How does a small protein grip a loop that displays oily side chains amid charged neighbours? Nonpolar surface gains from burial, but charges and backbone groups give up their water at a cost unless they find new partners. That is the problem posed by this site on a tetratricopeptide repeat protein from Betaproteobacteria.

The target sequence: MNKLLALTLSIAAASAAFQQPVLADSKPSVATTPDKLAQARTQVEARQWAAALAELRRINDTSSADWNNLMGYCLRKSPSPDLDAAERHYNEALRIAPQHRGALEYSGELYLMKGDLASAEKRLAALDKECLFGCEEYTDLKKAIERFKAAGNRFVAPR

The starting binder, a 93-residue minibinder: MSKAEEALENLKERLKELEKGSKDEKYKLSPEDAKELEKLRKEVVKELEKAENSPDIKALRDYFKQRKGMFKKDPIDFDRAERKIDEFLKILK

Predicted starting complex, target first:
Amino acid sequence: MNKLLALTLSIAAASAAFQQPVLADSKPSVATTPDKLAQARTQVEARQWAAALAELRRINDTSSADWNNLMGYCLRKSPSPDLDAAERHYNEALRIAPQHRGALEYSGELYLMKGDLASAEKRLAALDKECLFGCEEYTDLKKAIERFKAAGNRFVAPR
Amino acid sequence: MSKAEEALENLKERLKELEKGSKDEKYKLSPEDAKELEKLRKEVVKELEKAENSPDIKALRDYFKQRKGMFKKDPIDFDRAERKIDEFLKILK
């Protein structure tokens, strides 16, 4: 008996993909409609960074803000992070969609990693305008800025 | 008191009621509460459409229109919500 089928049966996931949890902390949210990024999001959920990057590069949707945001996320989360590439992808996501909440948060956090508080605060102000009465992206970036200031203007990873 | 001001005040009052029942300053809405807040958001848009035809009123109307459905997903920060509504009321004067 072959064990090949074990984990690939998540294709029934077509309906489950509409119910993917919102991972406001550091993870991109799942779209409610079928999307070509679904496999990459699943691989991100499984922390399969190399597989996620390979899938994203296969898709090569450079004009999509969501695609660029996922690229940046995987590049940052990889065991050997490429922060400069991640920054370029977040900036492209924001050029395409200036109100992209995930890219605003992740770009803001990346600027804190680079010691650039002013750029992080600009992202927070953009989130403040975009989110009506709150959103997890605003809260997470605000907490990251507070940790940065409390640590003497140094980046502190979330717990 | 304009109708648009009343619509914003109704939204503010409902949010204050929800805050009284919350144990957490971040509050994830029940589906029923999210539906009610969506109804109040629609009423704000409706009354801003009737209000004077100024650029500031149009921008505020469009701001609320563009945020359809956010109550289903986003938690409520009650201190922020109060500050934001007070800012919006200043636009209406």

Every structure and binding effect here, however believable, is a computed prediction and has not been measured.

The target's loop runs from C131 to C135 and includes the hydrophobic L132 and F133. Helices on either side supply D128, K129, E130, E136 and Y138. Each round makes its swaps in the template, the best design so far, and is judged against it.

Problem: Does F88L, in the binder's fourth helix, improve binding?

Solution: No, predicted binding falls sharply. F88 rests against the target's L132, whereas the leucine variant has no reliable placement on the target. Leucine is also hydrophobic, so the ring's size or shape probably matters, either at the interface or within the binder's own fold. F88 stays.

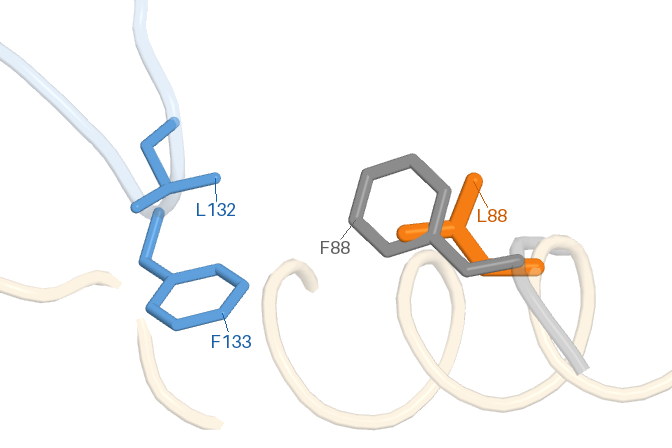
F88L beside target L132 and F133, with the old side chain gray, the new one orange and target residues blue. The close-ups each come from a single predicted structure, whose polar contacts are dashed; the text counts only contacts that most of the models share.

Problem: K26F and F71Y, both in binder loops, would together impair recognition of the target. True?

Solution: True, recognition is predicted to suffer. F26 keeps the lysine's contact with target T139 and packs against K143, removing a clash of like charges. But Y71 touches only target L132, where F71 also reached F133, and the binder's K84 loses F133 too. Thinner cover on that ring may be the cost, though neither swap can be blamed separately. Both are dropped.

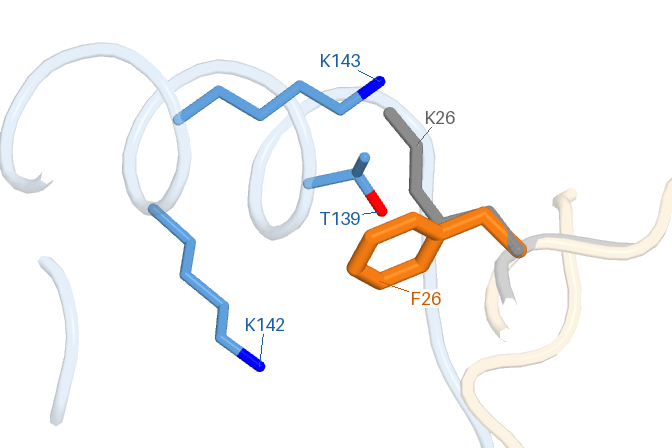
K26F with target T139, K142 and K143.

Problem: With I76W in a loop and R80G in the fourth helix, does the binder hold on as well as before?

Solution: No, its predicted hold is far weaker, and no convincing complex emerges. I76 lay against target F133. R80 touched that ring too, formed a salt bridge with D128 and hydrogen-bonded to the backbone of D128 and C131. Tryptophan may crowd the site, while glycine removes a side chain and tends to loosen helices. Either could be responsible, and neither is kept.

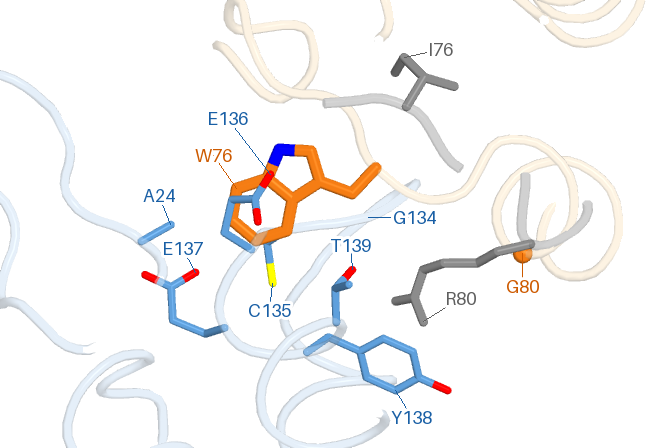
I76W and R80G near the target stretch from G134 to T139.

Problem: Does the loop swap K73D make the binder bind better?

Solution: No, computed binding stays about the same. Neither lysine nor aspartate makes lasting contact with the target here, which probably explains why even a charge reversal goes unnoticed. The template keeps K73.

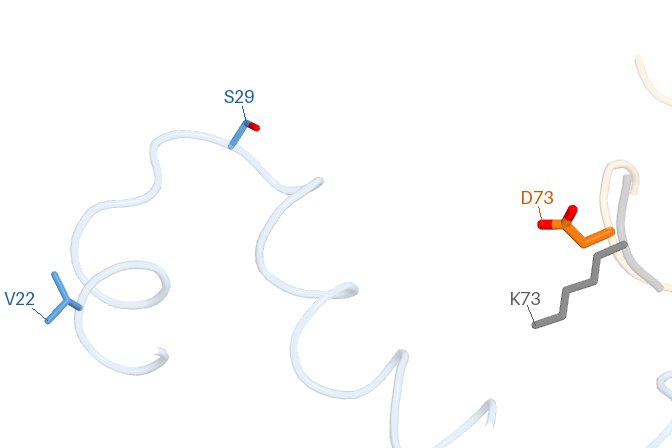
K73D with target V22 and S29.

Problem: I85K, in the fourth helix, would impair recognition. True?

Solution: True, the prediction is for poorer recognition. I85 packs against target F133, but lysine only grazes it. The binder's F88 picks up contact with the ring, evidently without making up the loss. A flexible, charged side chain seems a poor wall for an oily pocket, and I85 remains.

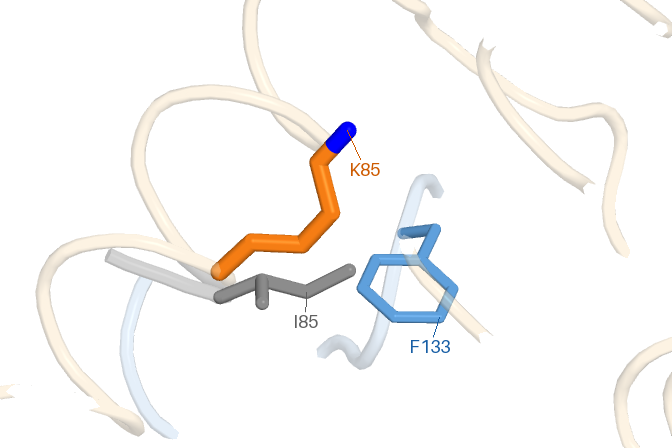
I85K beside target F133.

Problem: Does a variant with R67H in the third helix and F71K in the following loop still hold the target as well?

Solution: No, it is predicted to hold much less well, and its position becomes uncertain. R67 paired with the charge of target E130 and hydrogen-bonded to its backbone, while F71 covered L132 and F133. Histidine is shorter than arginine and mostly neutral, and lysine brings charge to a nonpolar patch. Both are plausible causes, and both are discarded.

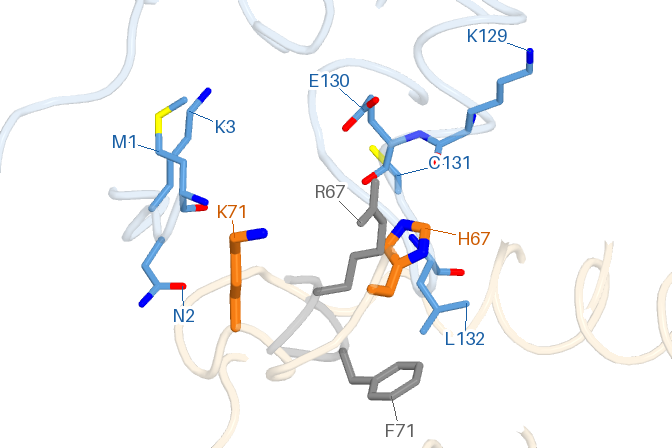
R67H and F71K near target K129, E130, C131 and L132.

Problem: Do Y63M in the third helix and D74Y in a loop strengthen binding?

Solution: No, modelled binding drops steeply, leaving no trustworthy arrangement of the two chains. Y63 hydrogen-bonded to the backbone of target K129 and leaned on L132. D74 formed a salt bridge with target R101 and touched C135. Methionine lacks the hydroxyl and tyrosine lacks the charge, but we cannot tell which loss matters more. The template is unchanged.

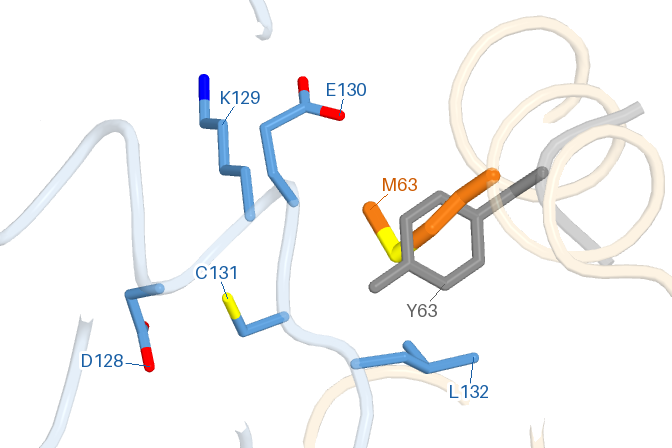
Y63M beside the target stretch from D128 to L132.

Problem: The loop swap F71V would impair recognition. True?

Solution: Not true; recognition is predicted to improve. F71 touched target L132 and F133, and valine touches only F133. The binder's R80 and K84 lose their packing on that ring, but K84 gains a hydrogen bond to the L132 backbone. Perhaps a compact nonpolar residue lets the target loop settle better, which neither the bulky tyrosine nor the charged lysine tried earlier would offer. V71 enters the template.

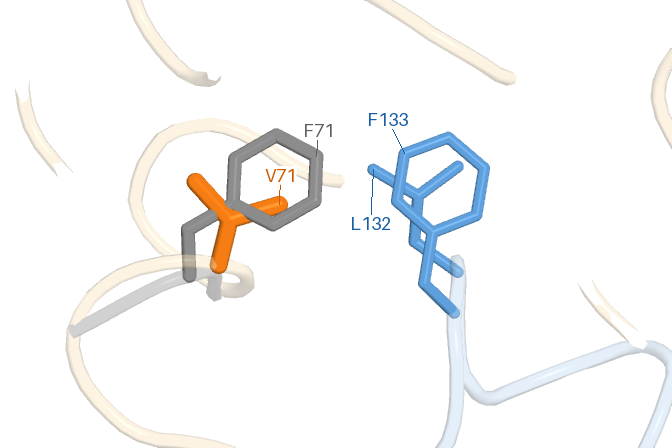
F71V beside target L132 and F133.

Problem: With R67V in the third helix and R80E in the fourth, is the hold as good as before?

Solution: No, the computed hold is far poorer, with no dependable docking. In this template R67 bridges to target E130 and packs on L132, while R80 bridges to D128 and packs on Y138. Valine cannot pair with a charge, and glutamate would be expected to repel D128. Their shares of the damage are unknown, and both are rejected.

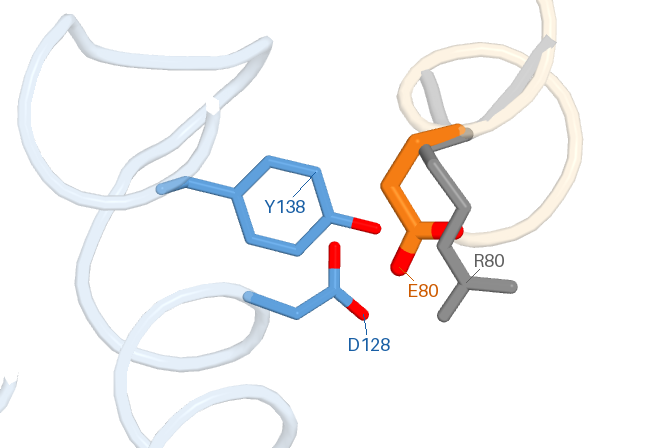
R80E with target D128 and Y138.

Problem: Does F64L, in the third helix, improve binding?

Solution: No, predicted binding is roughly level. Leucine only brushes target L132, which F64 packed against. The binder's Y63 and M70 also lose L132, and K84 loses a hydrogen bond to the C131 backbone. However, binder F88 gains contact with L132 and R80 with F133, so the changes may offset each other. F64 is retained.

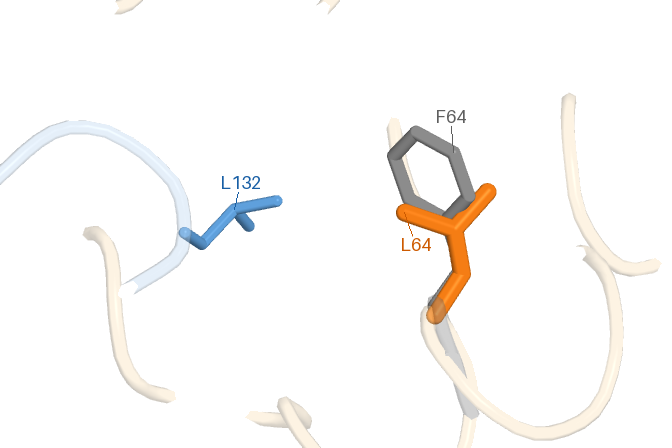
F64L beside target L132.

Problem: L15S, in the first helix, would impair recognition. True?

Solution: True, and the predicted loss is large. L15 packs against target F133, whereas the serine variant finds no well-defined place on the target. A small polar side chain probably leaves a gap beside the ring, and may also weaken the packing between binder helices. L15 stays.

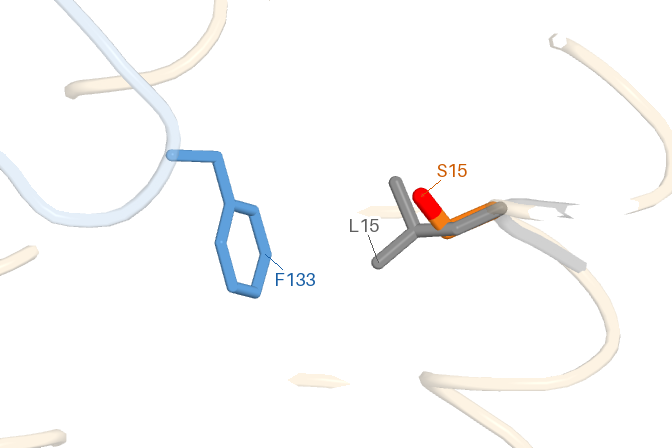
L15S beside target F133.

Problem: Does the binder hold on as well with Y63A in the third helix and R80K in the fourth?

Solution: No, the modelled hold is much weaker, and the complex cannot be placed with confidence. Alanine can supply neither Y63's hydrogen bond to the target K129 backbone nor its broad packing on K129 and L132. Lysine keeps the charge with which R80 paired with D128, though with a different reach. This round alone cannot separate the swaps, and neither is kept.

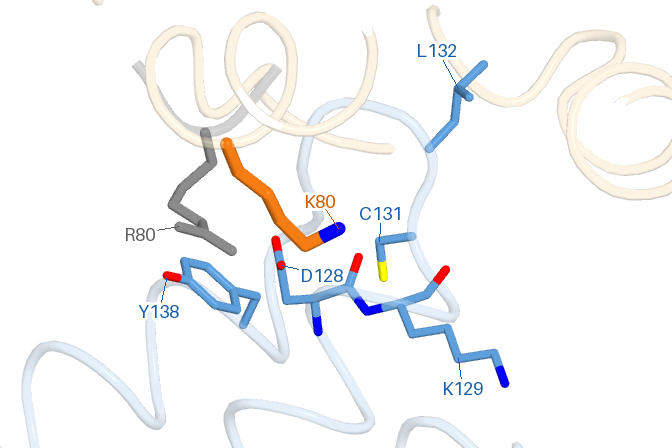
R80K with target D128, K129, C131, L132 and Y138.

Problem: Does R80K in the fourth helix, together with Y27K in a loop, make the binder bind better?

Solution: Yes, predicted binding goes up. Binder position 27 has no steady target contact before or after. K80 keeps arginine's contacts with target D128 and Y138, adds hydrogen bonds to the backbone of D128, C131 and L132, and packs along the loop, including F133. Elsewhere, binder K26 pairs with target D140 and R83 with D128, while K84 gives up its hydrogen bonds to C131 and L132.

The contacts point toward K80, but an indirect effect of K27 cannot be excluded. Since lysine is tolerated here, Y63A becomes the likelier cause of the previous round's loss. K27 and K80 both join the template.

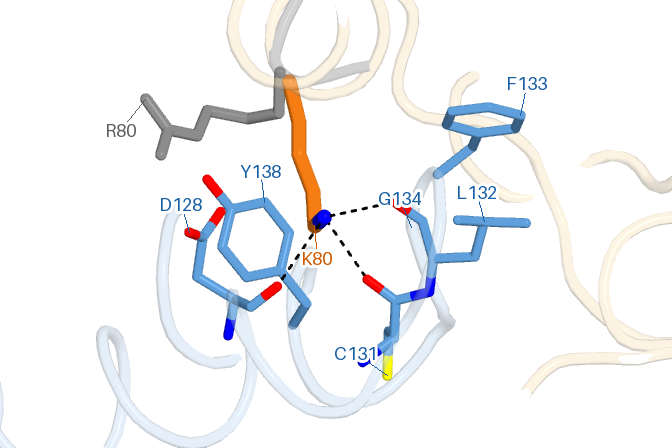
R80K with target D128, Y138 and the loop from C131 to G134.

Problem: K80L, in the fourth helix, would impair recognition. True?

Solution: Not true; computed recognition improves. Leucine gives up lysine's salt bridge and backbone hydrogen bonds but still packs on target D128, F133 and Y138. The binder's K84 regains its bonds to the C131 and L132 backbone, and M70 meets C131, although R83 loses a hydrogen bond to Y138. It seems that position 80 can serve as nonpolar filling between the target's rings while its neighbours do the polar work. L80 is carried forward.

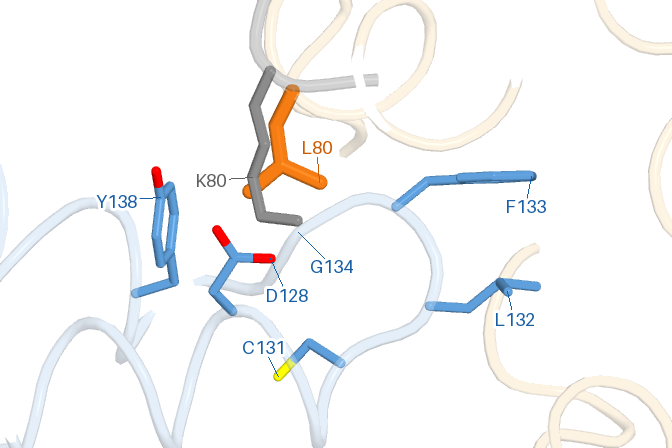
K80L with target D128, Y138 and the loop from C131 to G134.

Problem: Does the A59N variant, altered in the third helix, hold on as well as before?

Solution: Yes, about as well in the prediction. Neither alanine nor asparagine engages the target consistently, so the added amide seems to have nothing to offer the interface. The template keeps A59.

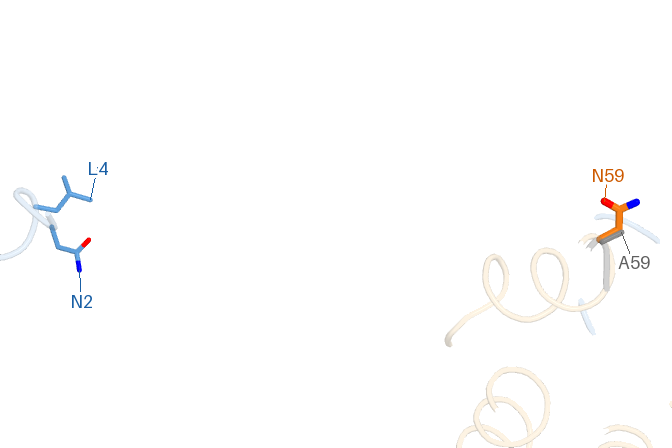
A59N with target N2 and L4.

Problem: Does R83Y, in the fourth helix, improve binding?

Solution: No, it is predicted to bind worse. R83 forms a salt bridge with target D128, while tyrosine finds no steady partner. Binder L80 also slips from D128 and F133, and K84 stops packing on D128. A new hydrogen bond from binder Y63 to the C131 backbone is apparently too little in return. The charge pair probably steadies this edge, and R83 stays.

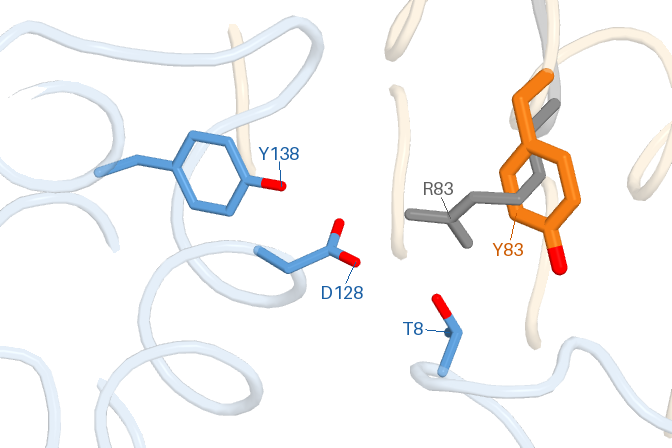
R83Y with target T8, D128 and Y138.

Problem: I91V, near the end of the fourth helix, would impair recognition. True?

Solution: Not true; predicted recognition holds about steady. Neither side chain has a regular contact with the target, and the loss of binder K84's packing on target D128 has little apparent effect. I91 is kept.

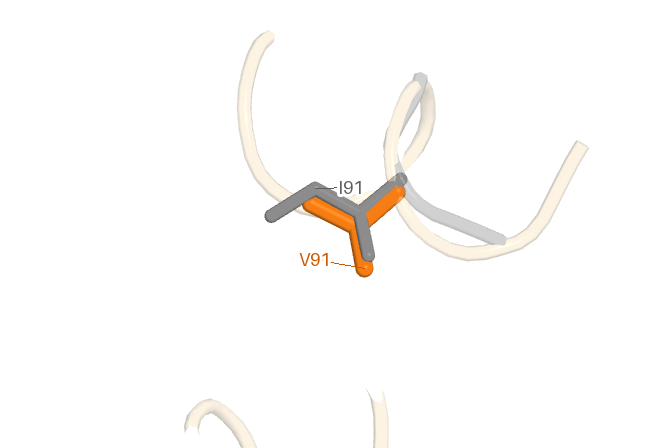
I91V, with no target residue near enough to be drawn.

The best design overall is the template carrying Y27K, F71V and R80L. Its interface is modelled with confidence, and it is predicted to bind far better than the starting binder.

Its sequence: MSKAEEALENLKERLKELEKGSKDEKKKLSPEDAKELEKLRKEVVKELEKAENSPDIKALRDYFKQRKGMVKKDPIDFDLAERKIDEFLKILK

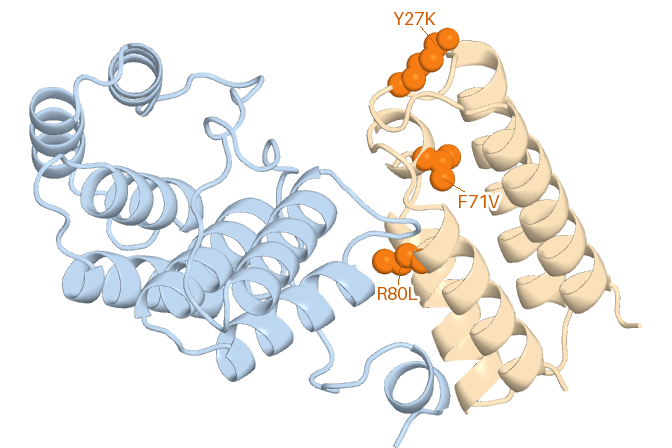
The final complex, with the target pale blue, the binder pale orange and side chains that differ from the start as orange spheres.

So what does this target want from a binder? The predictions favor a nonpolar pocket around its F133, built from binder L11, L15, V71, I76, L80, A81 and I85. Compact valine suits position 71, and leucine suits 80. Binder Y63, F64, R67 and M70 cover the target's L132, with leucine tolerated at 64. The ring of binder F88 also appears worth keeping, although it makes no steady target contact in the final model.

Around that pocket, the predictions favor matched charges: binder R67 with target E130, R83 and K84 with D128, D74 with R101, and D77 with K142. The target's backbone takes hydrogen bonds from binder Y63, R67, D77 and K84. Among these polar positions, only 83 is changed on its own, so the case for the others rests on contacts and paired swaps.

The predictions argue against polar or charged residues at binder positions 15 and 85, a smaller side chain at 88 and loss of the charge at 83. Less directly, they warn against stripping Y63 or R67, or placing an acid opposite the target's D128. The swaps tried at binder positions 59, 73 and 91, which lack steady target contacts, make little predicted difference.